# Shaping a minibinder against phosphoheptose isomerase

The surface this binder covers on phosphoheptose isomerase, from the Terrabacteria group, is mostly helical, with a short stretch of strand and nearby loops. It mixes hydrophobic side chains with polar and charged ones.

Target sequence: MHEEQVALGSPGVIYFDAITAALASRQLVLDAALVQLKLGATTLAEVAARLVETLRSRHKVLIAGNGGSAAGAQHLAAELIGRFKREREAYAVLSLTTDTAILTAVANDYGYQDVFARQVSGLGQPGDLLIAFSTSGESENLARAATVARKQRMVTIAVTGDRPSRLERLADLTVRVPAVDTALVQELHLVVTHLLCDIVESELAAWKEAAGS

Starting minibinder, 72 residues: GQYKNPNYGIFTRDELIRLLAFLMYKDYTDERDIYLSIEESADFIAKKQQEVKGLPIEELVRRIKPLVKKFN

Modelled complex:
């Protein structure tokens, strides 16, 4: 590509080489990471089973995360309380990342480290499930939420990056995705989210059909 | 650990090549406590895939197992 043609043509053409190179790099890294994620299929199945059991037993799922993982928590909640691919009833799922009045009040009065823990304390009940998305697994506010969840006799699932972590030591089950770069971790968390949504919808639909017959 | 009783029979030969190369990359960066960009990571992984692609399945699995155990 010559500089004169870039100046005469589309303003975005100067990014073509960077975009194609970036896509090639991501394709290679994500492909290899997905192959490694298959090694975790047993753990993913255990997570799916816990999620199905929680919802089938009329308990609720509370989801938390920071930054991009707060958006991830909201994404999973939206797929389950709304719908993913099947017309069905709403599932009892709530992201703890959405109420800015709660978040700012707790952060201001008790500290940001308690913004999820205080919500778990008020909302969590025995048999409920906490799902914590954390790329590092080291976030204090998620560790405190998991600690409270244990006291409330909830189950905690951590969804993290590719390193042993504090959150993993606190959780009952952990999905480590095989990446350390925050963006790649969150991309793989989304893959896991959609896999779980597919399984949960299918299993709960089958259960309702059997029970309703 | 996170990987309970891995079943390597679910992988094609090409997937075992990709898996081994990826684990070699993780071992390299972990041992040296370094960061590689996504592009640098991709280049490293691709190079390792070329290095191991001629190995028979038995040898690929033999090399994969200790690395999986290390990162488990």

All structures and effects on binding described here are computed rather than measured. Each variant makes one replacement in the parent sequence, meaning the best design so far.

## 1. I10E

Does the I10E variant enhance binding to the target? No, predicted binding is essentially unaltered.

The binder's loop residue Ile10 rests against target Lys38 and hydrogen-bonds to it through the backbone. Glutamate keeps the bond but loses the packing, and binder Tyr8 leaves target Leu39. These losses appear to cost little, but with no gain the parent sequence stays.

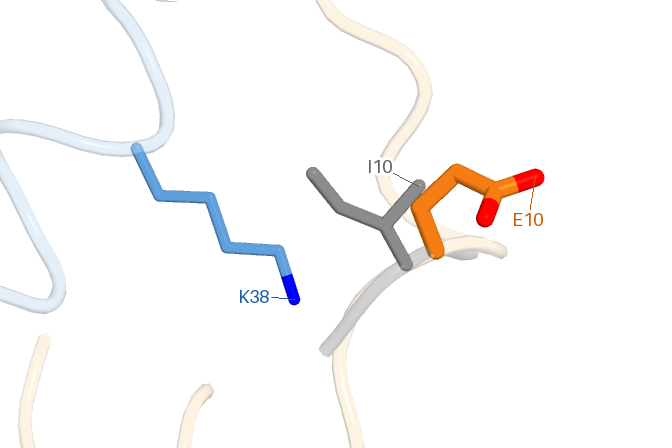
I10E beside target Lys38, with the old side chain in gray, the new one in orange and the target residue in blue. The close-ups each come from a single predicted structure, whose polar contacts are dashed; the text counts only contacts that most of the models share.

## 2. A42E

Relative to the parent sequence, would A42E be expected to raise or lower binding? Lower it, most likely.

Ala42, in the binder's second helix, lies against target Ser25 and Leu28. The glutamate variant cannot be placed reliably, so its contacts are unknown. A long, charged side chain may fit poorly where a methyl group sat. Alanine stays.

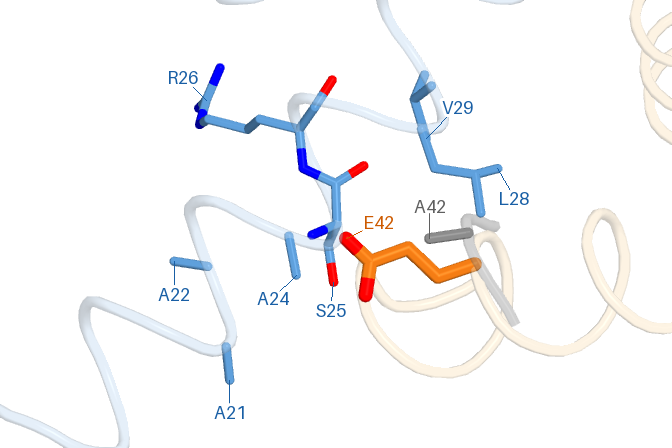
A42E laid onto the earlier design's pose, near target Ser25, Arg26, Leu28 and Val29.

## 3. V68W

Would V68W hurt the binder's grip on the target? Yes, it is predicted to weaken binding greatly.

Val68, in the binder's third helix, touches target Leu39. Tryptophan is also hydrophobic but much larger, and may crowd a leucine already surrounded by binder side chains. The variant's modelled arrangement is too uncertain to confirm this, and valine is retained.

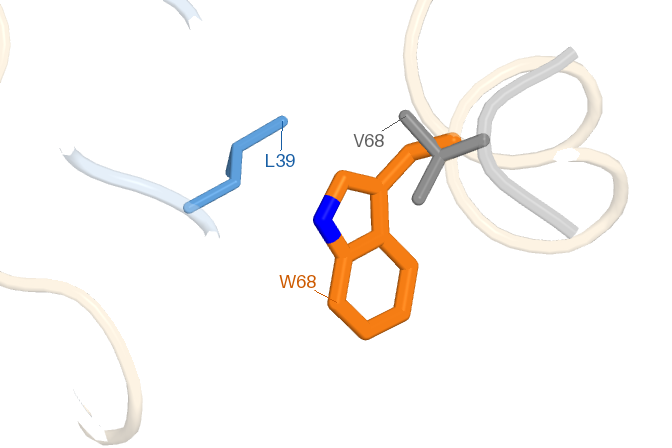
V68W with target Leu39.

## 4. Y8F

Does Y8F strengthen binding? No, computed binding stays about the same.

Tyr8 sits in a binder loop and contacts target Leu39, as does the phenylalanine replacing it. The tyrosine hydroxyl therefore seems to contribute little. The parent sequence is unchanged.

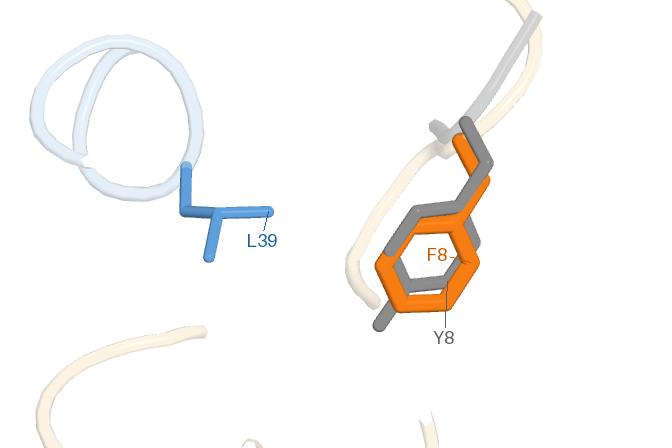
Y8F with target Leu39.

## 5. I38Q

Should I38Q raise or lower binding compared with the parent sequence? Lower it sharply, according to the prediction.

From the binder's second helix, Ile38 nestles against target Ser25, Arg26 and Leu184. Glutamine puts a polar amide where a branched hydrocarbon sat, probably sacrificing hydrophobic packing, although no dependable structure emerges to show it. Isoleucine remains.

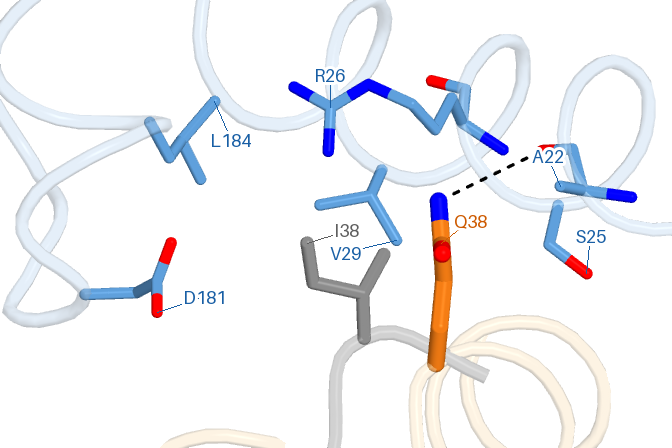
I38Q among target residues including Ser25, Arg26 and Leu184.

## 6. Q2V

Would the Q2V variant loosen the binder's hold? Yes, weaker binding is expected.

The binder's loop residue Gln2 hydrogen-bonds through its backbone to target Thr43. It also lies against target Arg176 and bonds to that residue's backbone. Valine, which lacks the amide, makes no lasting contact.

Binder Tyr3 also loses target Gln36, Leu39 and Gly40, suggesting that the loop shifts. New contacts from binder Asn7 to target Thr42 and binder Ile38 to target Asp181 apparently fail to compensate, and the replacement is dropped.

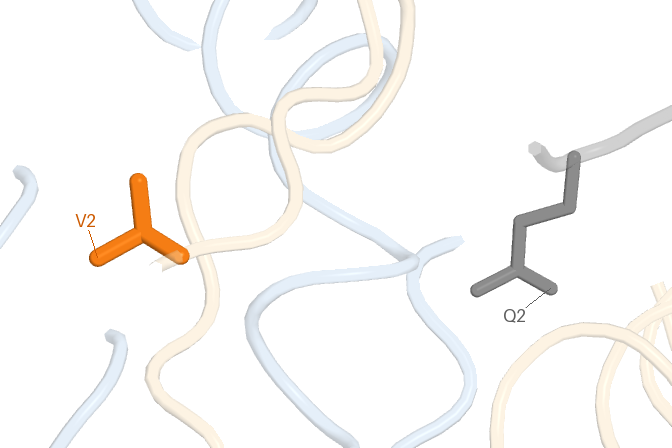
Q2V with the old binder laid onto the new pose and no target residue near enough to draw.

## 7. I38Y

Does I38Y enhance binding to the target? No, it reduces predicted binding.

Tyrosine keeps isoleucine's contacts with target Arg26 and Leu184 but exchanges Ser25 for Val29. Elsewhere, the salt bridge from binder Lys4 to target Glu46 disappears. The larger ring may alter how the binder sits, and Ile38 is kept.

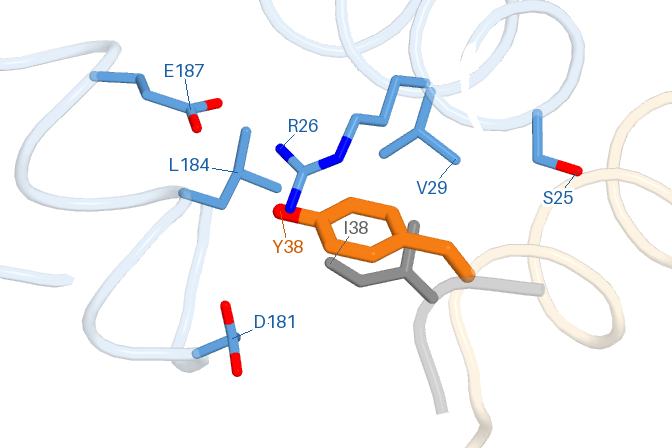
I38Y with target residues including Ser25, Arg26, Val29 and Leu184.

## 8. K26L

Would K26L be expected to raise or lower binding? Lower it, in all likelihood.

Lys26, in the binder's first helix, forms a hydrogen bond with target Gln36 and a salt bridge with target Asp162. A leucine side chain can make neither, which plausibly explains the decline, though the variant's placement is uncertain. Lysine stays.

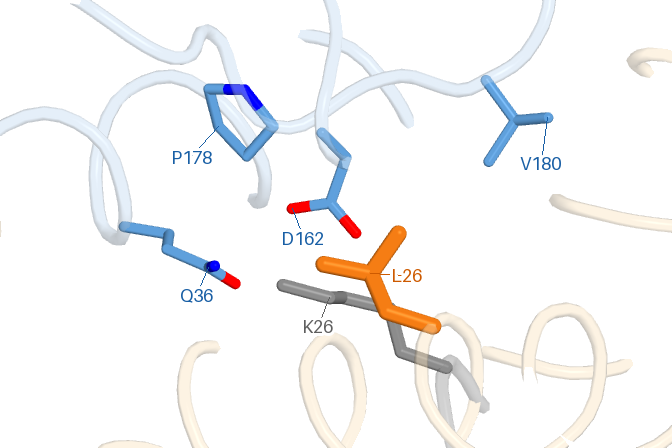
K26L with target Gln36, Asp162, Pro178 and Val180.

## 9. R18L

Would R18L hurt the binder's grip? No, it is predicted to improve it greatly.

Arg18, in the binder's first helix, touches target Asp31 and forms a salt bridge with it. Leucine gives up the charge pair but lies against both Asp31 and Ala32. The gain comes even though binder Gln2 loses its contacts with target Arg176, and binder Tyr3 its hydrogen bond to target Gln36.

A compact hydrophobic side chain seems to suit this stretch of target helix, perhaps because a salt bridge must repay the cost of shedding water. The R18L variant becomes the parent sequence.

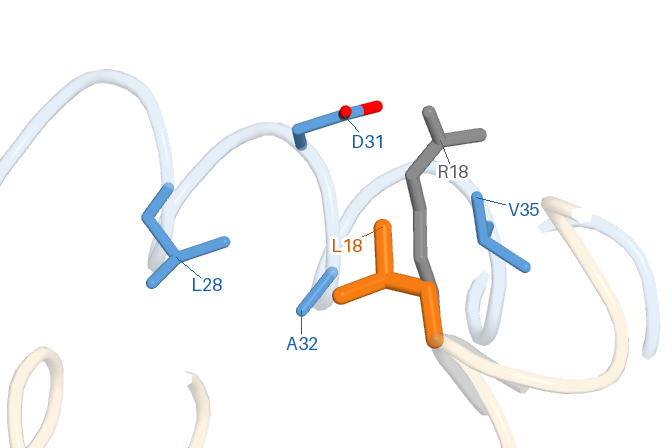
R18L with target Leu28, Asp31, Ala32 and Val35.

## 10. A42T

Does adding A42T enhance binding? No, it reduces computed binding by a large margin.

Threonine touches target Ser25 and Leu28 just as alanine does, while binder Ile38 loses contact with target Arg26. That modest change hardly explains so large a drop. Together with A42E, it suggests that this spot has little room for a larger, more polar side chain. Ala42 is retained.

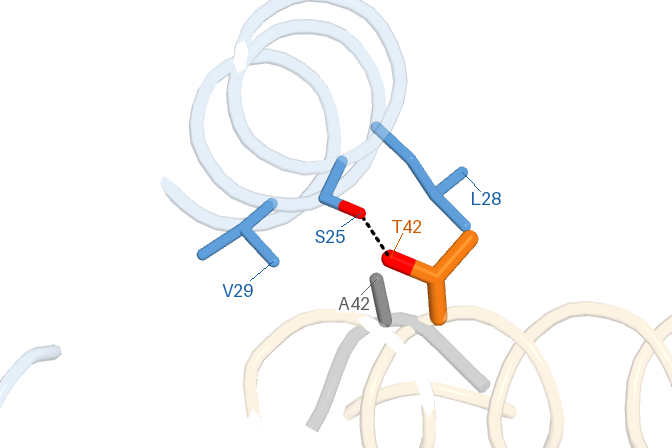
A42T with target Ser25, Leu28 and Val29.

## 11. P66G

Would P66G weaken the binder's hold? No, modelled binding holds steady.

Neither proline nor glycine makes persistent target contact from this position in the third helix. Binder Gln2 regains packing with target Arg176, binder Tyr3 bonds again to target Gln36, and binder Ile38 reaches target Val29, but binder Val68 leaves target Leu39. These shifts bring no clear net benefit, and the replacement is not carried forward.

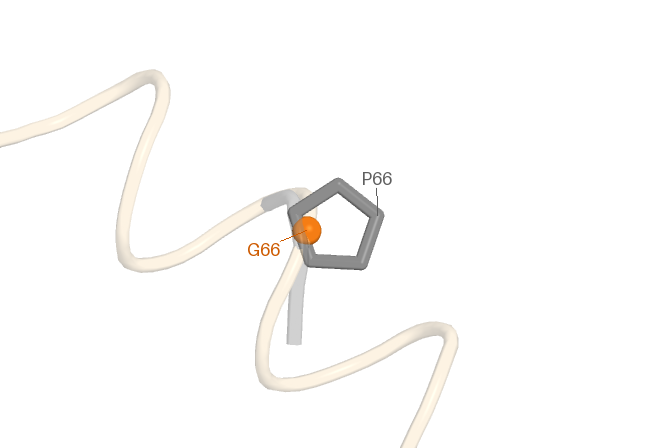
P66G, with no target residue close enough to show.

## 12. F22A

Does the F22A variant enhance binding? Yes, it enhances predicted binding.

Phe22, in the binder's first helix, contacts target Ala32, Ala33, Gln36 and Pro178. Alanine keeps only Gln36. However, binder Lys26, one helical turn away, now settles against target Asp162 and hydrogen-bonds to its backbone.

Removing the ring may let the helix seat more comfortably, so a side chain with many contacts is not necessarily the best fit. F22A joins R18L in the parent sequence.

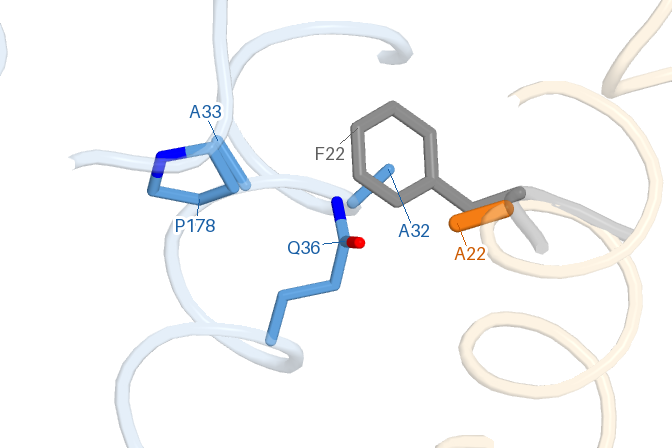
F22A with target Ala32, Ala33, Gln36 and Pro178.

## 13. I10Y

Relative to this parent sequence, would I10Y be expected to raise or lower binding? Lower it, most likely.

Tyrosine keeps the backbone hydrogen bond to target Lys38 and loses isoleucine's packing. Glutamate does the same without penalty in the starting design, so the contacts do not explain the decline. The ring's bulk or the changed parent sequence could matter. Ile10 stays.

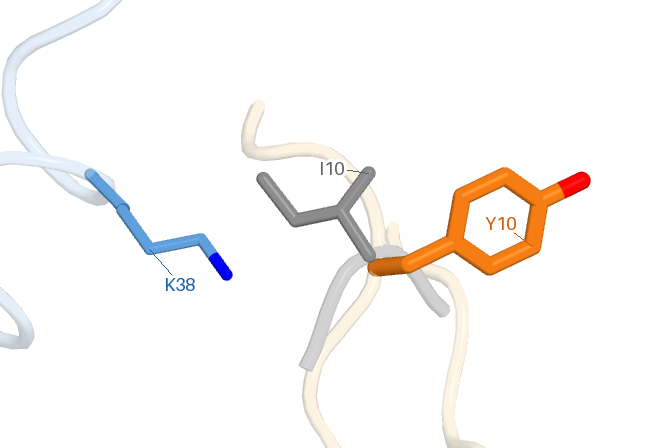
I10Y with target Lys38.

## 14. I38D

Would I38D hurt the binder's grip? Yes, it is expected to weaken binding.

Aspartate forms a salt bridge with target Arg26 but gives up isoleucine's packing against Ser25, Arg26 and Leu184. Binder Leu18 gains contact with target Val35. As with glutamine and tyrosine, the result suggests that this site prefers a medium-sized aliphatic side chain, and isoleucine is kept.

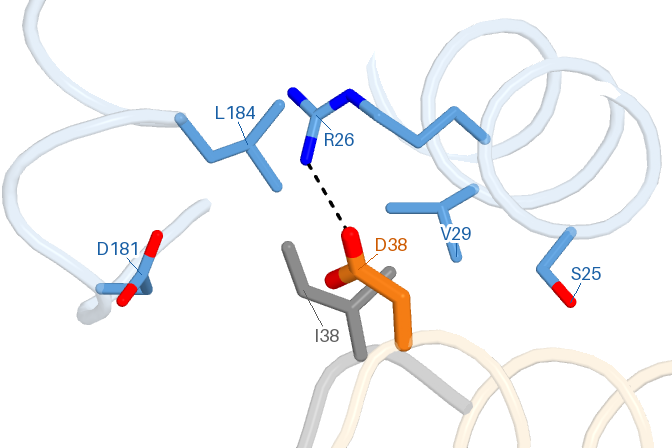
I38D with target Ser25, Arg26, Val29, Asp181 and Leu184.

## 15. L18I

Does L18I strengthen binding? No, predicted binding is about the same.

Leucine touches target Asp31 and Ala32, whereas isoleucine touches Ala32 and Val35. Binder Ile45 also reaches target Ala32. The two hydrophobic isomers appear to serve similarly well, and the parent sequence keeps leucine.

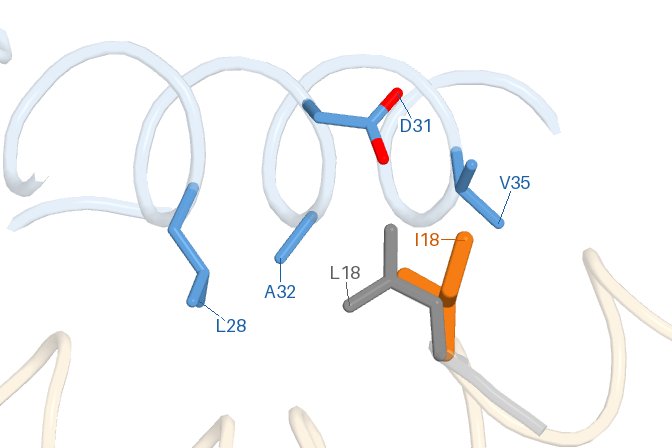
L18I with target Leu28, Asp31, Ala32 and Val35.

## The resulting design

The best design carries R18L and F22A. Its predicted binding is far better than that of the starting design, and its interface is modelled with confidence.

Final sequence: GQYKNPNYGIFTRDELILLLAALMYKDYTDERDIYLSIEESADFIAKKQQEVKGLPIEELVRRIKPLVKKFN

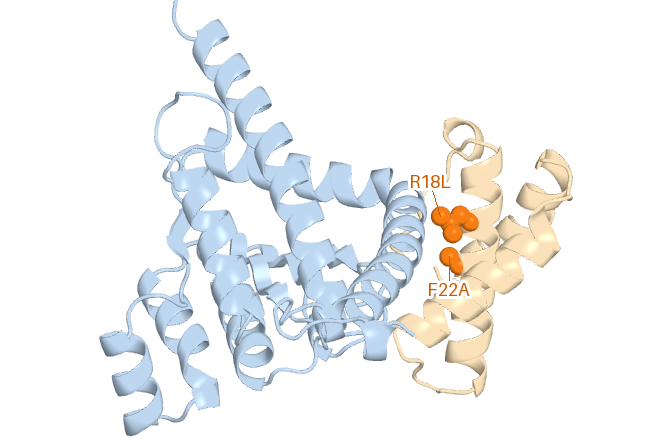
The final complex, with the target in pale blue, the binder in pale orange and the R18L and F22A side chains as orange spheres.

## What this target wants from a binder

Along the binder's first helix, the predictions favor leucine or isoleucine at position 18, against target Ala32, and alanine over phenylalanine at position 22. They also favor keeping Lys26 to pair with target Asp162. In the second helix, they favor Ile38 against target Ser25, Arg26 and Leu184, and the small Ala42 beside target Ser25.

Binder Tyr3, Phe11, Leu19 and Val68 form a hydrophobic group around target Leu39, although only Val68 is probed by a replacement. Binder Gln2 supplies hydrogen bonds to target Thr43 and Arg176. Untested salt bridges link binder Lys4, Glu15 and Asp33 to target Glu46, Lys38 and Arg163, respectively.

Y8F, I10E and P66G make little computed difference. The predictions argue against valine at binder position 2, tyrosine at 10, leucine at 26 and tryptophan at 68. Most consistently, they disfavor polar, acidic or aromatic replacements for Ile38 and larger, polar replacements for Ala42.